Client: What is the target, and where does the nanobody sit on it?

Consultant: It is a DUF1858 domain-containing protein from Lactobacillales. The site spans helices and loops, with a hydrophobic patch bordered by lysines and acidic residues.

Client: Here is the target sequence: MNTIYLEDSVYTTITEHPEVKDLLVEIGFKPLNQPQMVHTVGRITNLIKGSKIAKVPLETIVETLEMNGYIVKESRD

And the starting nanobody: QLQLVESGGGLVQAGGSMRLSCAASRNTDDFWVGWHRQAPGKQRELVAKILNDLIRYADSVKGRFTISRDNTKNTVYLQMNSLKVEDTAVYYCAARDLDVKRRYWGQGTQVTVSS

How do they meet?

Consultant: With each chain numbered sequentially, binder Leu51, Leu54 and Leu98 cover the patch at target Ile48 and Leu58, with salt bridges around them. All structures and outcomes here are computed predictions about the interface, not measurements.

Client: The first design has K49N and L51M in CDR2, plus D99Y in CDR3. Originally, binder Lys49 pairs with target Glu74, Leu51 covers the patch, and Asp99 pairs with the target's own Lys49.

Consultant: The modelled interface deteriorates, and no reliable binding pose emerges. Removing two salt bridges may be responsible, but the mutations cannot be separated.

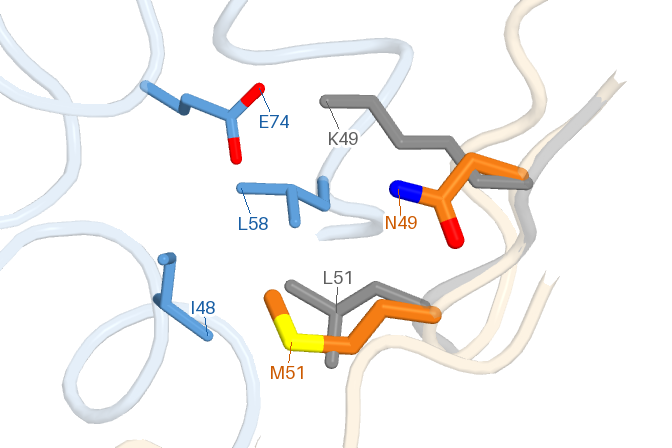
K49N and L51M overlaid on the earlier pose, with old side chains gray, new ones orange, and target Ile48, Leu58 and Glu74 blue. Each close-up shows one of several predicted models, with close polar atoms joined by dashes; only those that persist from model to model count as bonds in the text.

Client: What about W32Q, D53E and K101V? In CDR1, Trp32 hydrogen-bonds to target Glu74. In CDR2, Asp53 rests against target Pro57 and Leu58 and hydrogen-bonds to the backbone of Leu58 and Glu59. CDR3's Lys101 has no stable partner.

Consultant: Predicted affinity decreases, and placement is uncertain. Backbone hydrogen bonds need precise spacing, which the longer glutamate might upset.

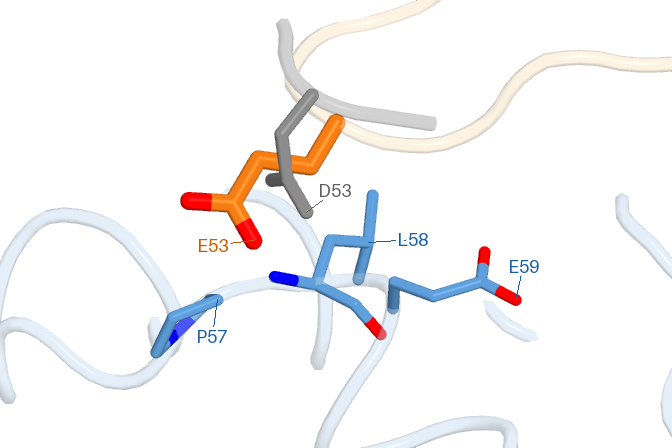
D53E overlaid on the earlier pose, beside target Pro57, Leu58 and Glu59.

Client: And N52K? Asn52, in CDR2, only grazes target Ile48 and Lys52.

Consultant: It underperforms in silico, without a dependable pose. Target Lys52 may repel the added positive charge.

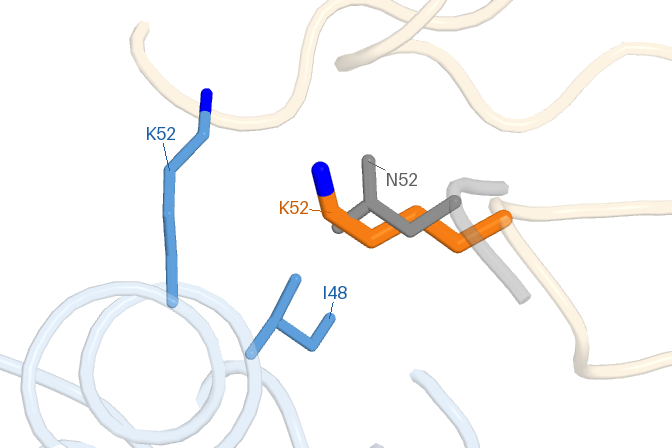
N52K beside target Ile48 and Lys52.

Client: D29K changes a CDR1 aspartate that brushes target Lys52.

Consultant: The modelled interaction gets weaker. The geometry is unresolved, but charge reversal near that lysine is plausibly unfavorable.

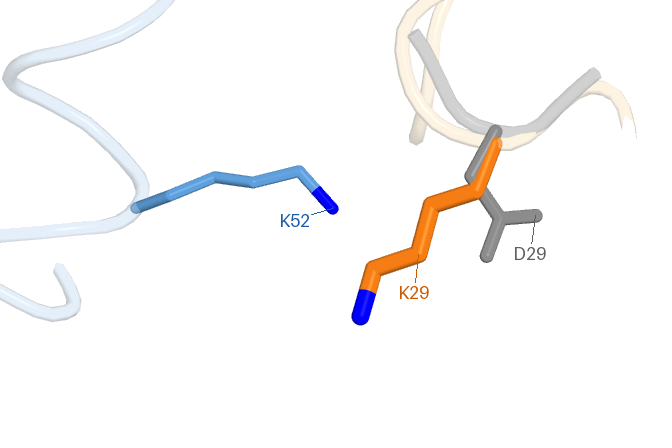
D29K near target Lys52.

Client: How do W32F and D53T fare? They replace the binder's hydrogen-bond partners for target Glu74 and the Leu58 and Glu59 backbone.

Consultant: Predicted affinity decreases, with no trustworthy placement. Threonine may be unable to reproduce aspartate's backbone bonds, though this pair does not isolate it.

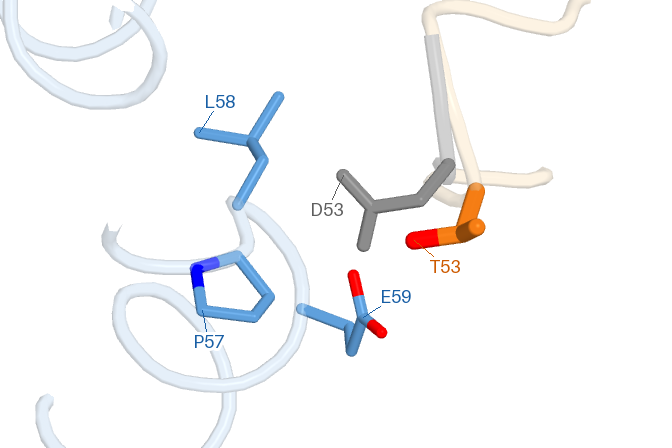
D53T beside target Pro57, Leu58 and Glu59.

Client: N52T with D53L alters the light touch on target Ile48 and Lys52, along with those same backbone bonds.

Consultant: The modelled interface deteriorates and the pose is uncertain. Leucine's side chain cannot hydrogen-bond, which probably contributes.

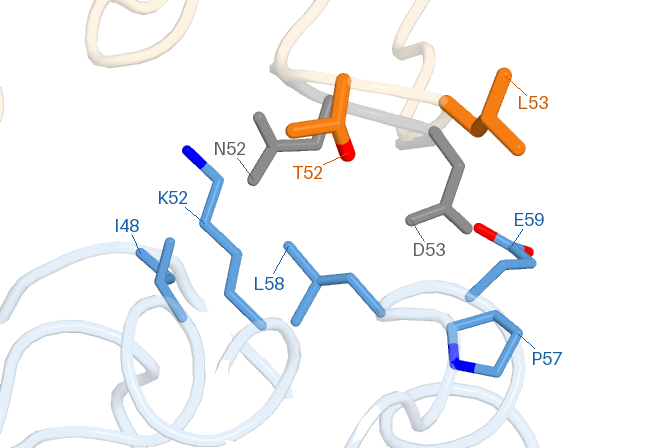
D53L and N52T overlaid on the earlier pose, near target Ile48, Lys52, Pro57, Leu58 and Glu59.

Client: What does L98K do in CDR3, where leucine leans on target Ile48?

Consultant: This design underperforms in silico and has no settled pose. A charged group likely suits that hydrophobic surface poorly.

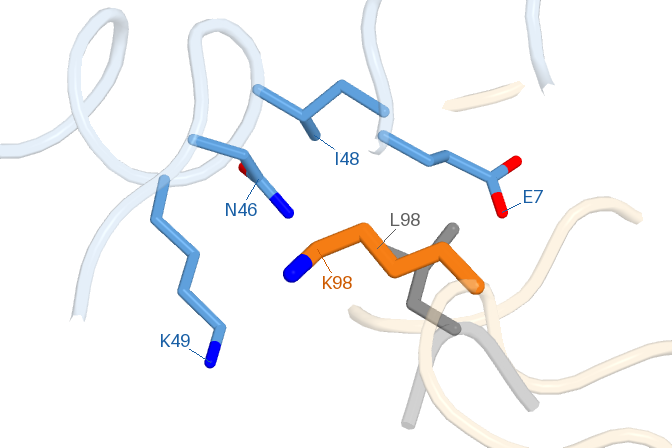
L98K overlaid on the earlier pose, near target Glu7, Asn46, Ile48 and Lys49.

Client: Take D30S and L54I. CDR1's Asp30 forms a salt bridge with target Lys52, while CDR2's Leu54 lies against target Leu58 and Glu59.

Consultant: The modelled interaction gets weaker. With no reliable structure, either the lost charge or isoleucine's different branching could be the cause.

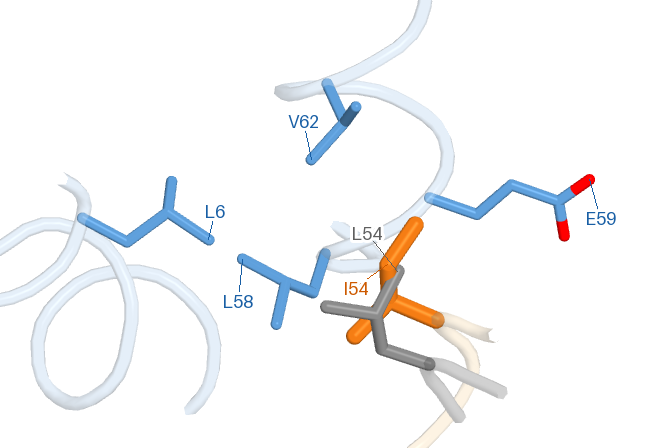
L54I among target Leu6, Leu58, Glu59 and Val62.

Client: And L51Y, at the leucine covering target Ile48 and Leu58?

Consultant: Predicted affinity decreases, and the binder's position is unclear. Tyrosine may be too bulky here.

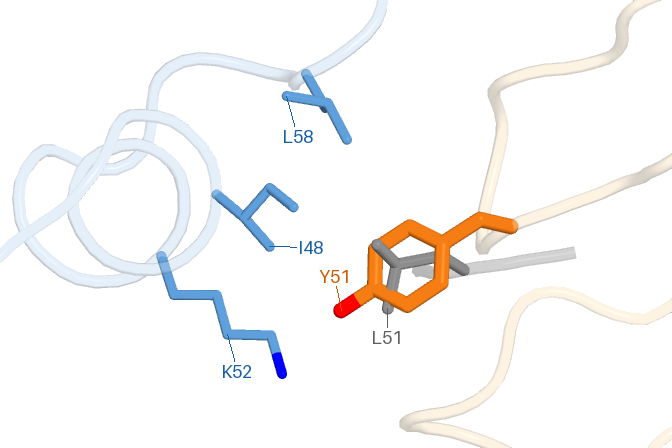
L51Y beside target Ile48, Lys52 and Leu58.

Client: L51F changes that same patch contact, and K101Y replaces the unpartnered lysine.

Consultant: The pair underperforms in silico, lacking a convincing pose. That fits a poor tolerance for rings at binder position 51, although K101Y may contribute. The start remains the working design.

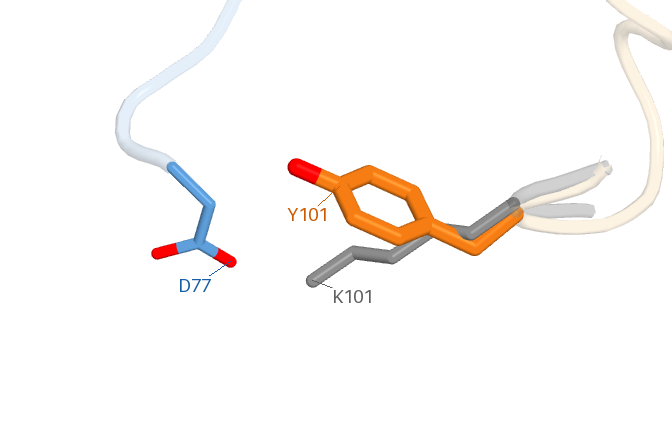
K101Y overlaid on the earlier pose, near target Asp77.

Client: What about N52L with L98F? Asn52 skims target Ile48 and Lys52, and Leu98 touches that same isoleucine.

Consultant: The modelled interface improves greatly, making this the working design. Binder Leu52 lies against target Lys52, and Phe98 reaches target Glu7, Ile48 and Glu74. Broader nonpolar coverage probably helps, since even charged residues offer carbon chains to rest against. Neither mutation can take sole credit.

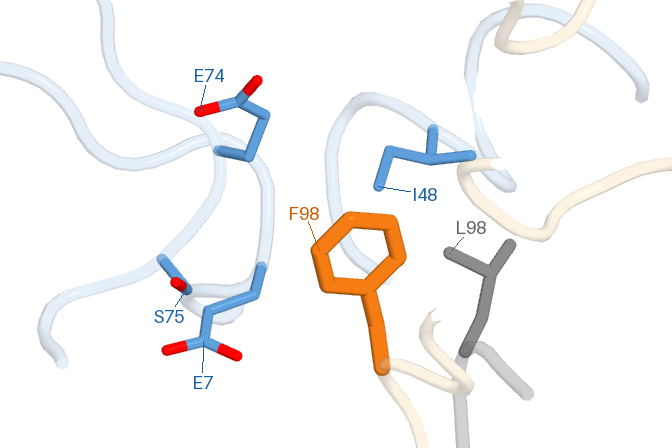
L98F among target Glu7, Ile48, Glu74 and Ser75.

Client: On that background, R96L replaces a CDR3 arginine paired with target Glu7.

Consultant: Predicted affinity decreases sharply, with no dependable pose. This acidic edge seems to need a positive partner.

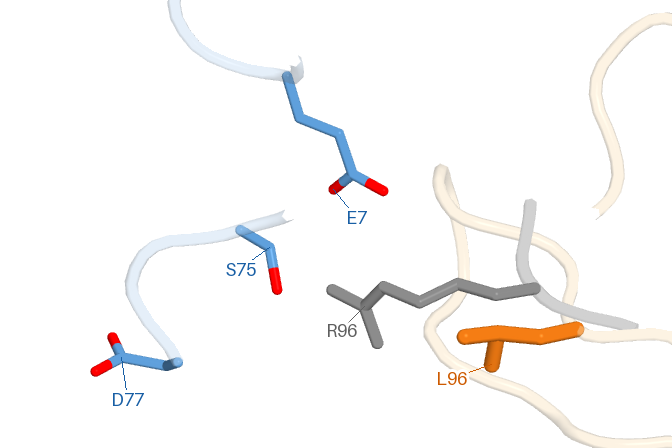
R96L near target Glu7, Ser75 and Asp77.

Client: And D29Y with L54N? Binder Asp29 now forms a salt bridge with target Lys52, and Leu54 touches target Leu58, Glu59 and Val62.

Consultant: The modelled interaction gets much weaker, and placement is doubtful. Losing the charge pair, making a hydrophobic contact polar, or both could explain it.

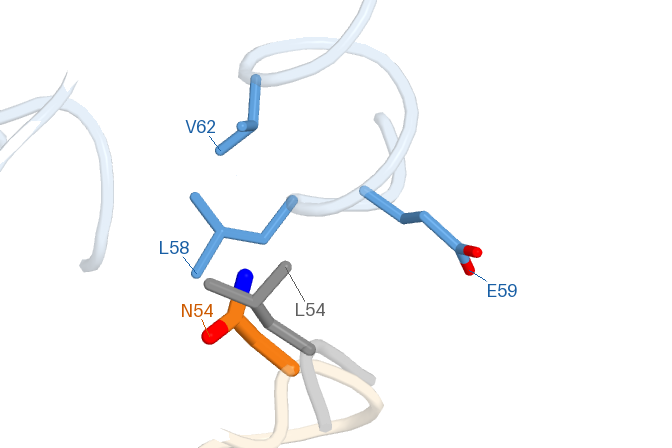
L54N beside target Leu58, Glu59 and Val62.

Client: What about W32F alone? The tryptophan both rests on and hydrogen-bonds to target Glu74.

Consultant: It outperforms the working design in silico and is carried forward. Phe32 still touches that glutamate, so the hydrogen bond appears dispensable, though the contacts do not explain the gain. This casts suspicion on D53T in the earlier pairing, albeit on a different background.

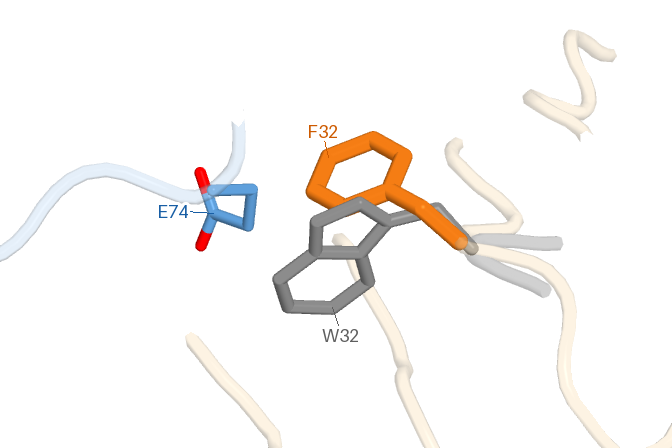
W32F beside target Glu74.

Client: Consider D29E and L52D. Binder Asp29 currently has no lasting contact, while Leu52 sits against target Ile48 and Lys52.

Consultant: The modelled interface deteriorates badly. Binder Glu29 stays unengaged, and Asp52 trades leucine's packing for a salt bridge to target Lys52. Other contacts shift too: binder Arg56 gains a salt bridge to target Glu66, while Asp53 loses its packing against target Leu58. The new charge pairs apparently cannot replace hydrophobic coverage.

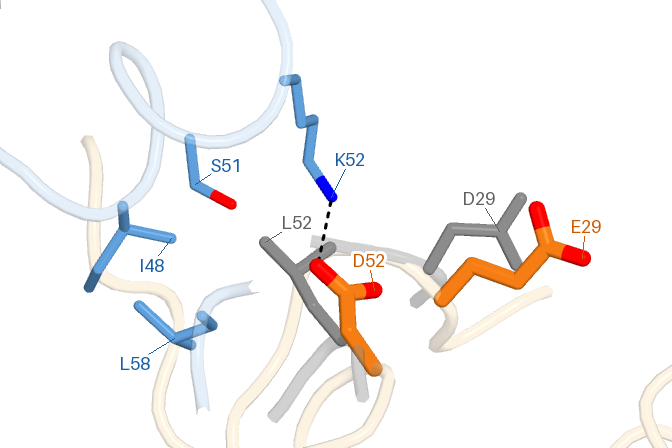
L52D and D29E, with target Ile48, Ser51, Lys52 and Leu58.

Client: How about T28I, L52D and D53T? CDR1's Thr28 has no regular partner, Leu52 covers target Ile48 and Lys52, and Asp53 holds the target backbone.

Consultant: Predicted affinity decreases steeply, and no clear pose forms. L52D and D53T each recur from unfavorable combinations, so lost packing and backbone bonds are plausible causes.

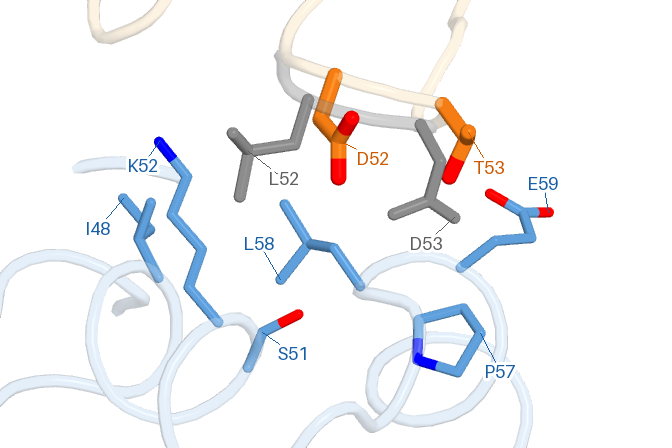
D53T and L52D near target Ile48, Lys52, Pro57, Leu58 and Glu59.

Client: K49H changes the binder lysine that lies against target Glu74 and forms a salt bridge with it.

Consultant: It underperforms in silico by a wide margin. His49 still touches that glutamate, but a hydrogen bond replaces the salt bridge, and binder Phe98 loses its contact there. Histidine, shorter and mostly neutral, is probably a poor substitute for a full charge.

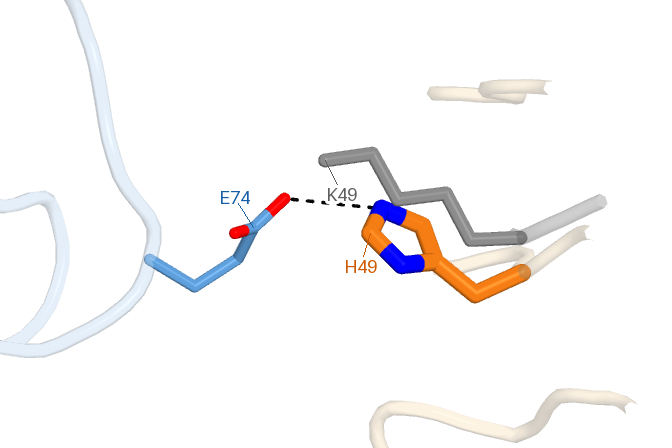
K49H beside target Glu74.

Client: And F32V, L54M and R96K? Phe32 touches target Glu74; Leu54 meets target Leu58, Glu59 and Val62; Arg96 pairs with target Glu7 and Asp77 and rests on Ser75.

Consultant: The modelled interaction gets stronger, and all three are kept. Val32 has no persistent contact, while Met54 spans target Leu58 and Glu74. Lys96 hydrogen-bonds to target Ser75 and pairs with Asp77, and binder Lys101 takes over the salt bridge to target Glu7. Giving each acid its own lysine may help, but no mutation is isolated.

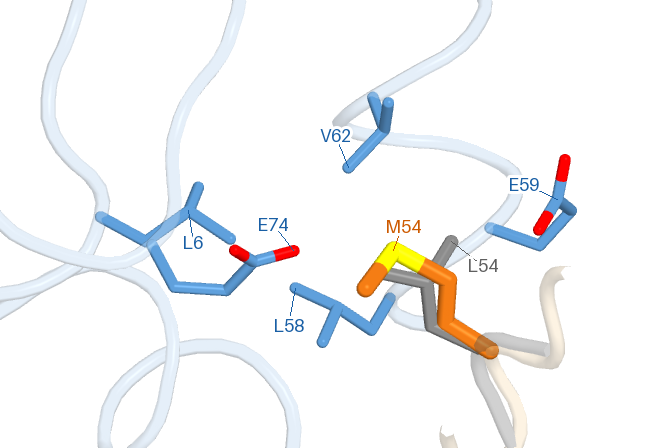
L54M among target Leu6, Leu58, Glu59, Val62 and Glu74.

Client: Which design ranks highest overall?

Consultant: That one, with predicted affinity far above the start. It differs by W32V, N52L, L54M, R96K and L98F.

Its sequence is: QLQLVESGGGLVQAGGSMRLSCAASRNTDDFVVGWHRQAPGKQRELVAKILLDMIRYADSVKGRFTISRDNTKNTVYLQMNSLKVEDTAVYYCAAKDFDVKRRYWGQGTQVTVSS

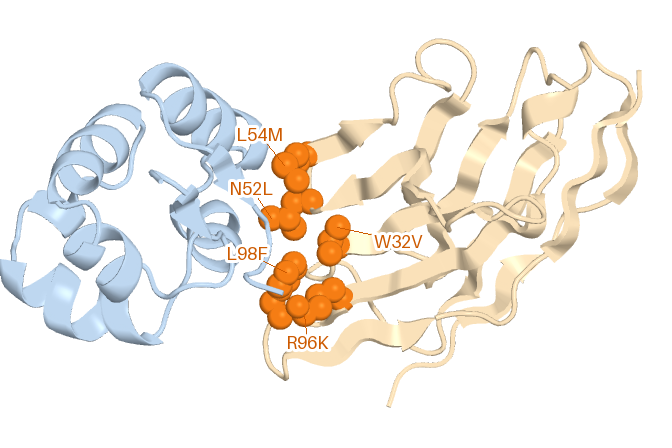
The final complex, with the target pale blue, the binder pale orange, and side chains that differ from the start as orange spheres.

Client: So what does this target want from a binder?

Consultant: The predictions favor a hydrophobic center over target Ile48 and Leu58, supplied by binder Leu51, Leu52, Met54 and Phe98. Beside it, they favor a short aspartate at binder position 53 for hydrogen bonds to the target backbone. Position 32 needs no tryptophan.

Around the center, they favor complementary charges. Binder Lys49, Arg56, Lys96 and Lys101 meet target Glu74, Glu59, Asp77 and Glu7, respectively, while binder Asp30 and Asp99 meet target Lys52 and Lys49.

On the binder, single mutations argue against lysine at 29, 52 or 98, tyrosine at 51, and losing the positive charge at 49 or 96. Combined mutations suggest, less firmly, keeping Asp53 and avoiding polar side chains at 52 and 54.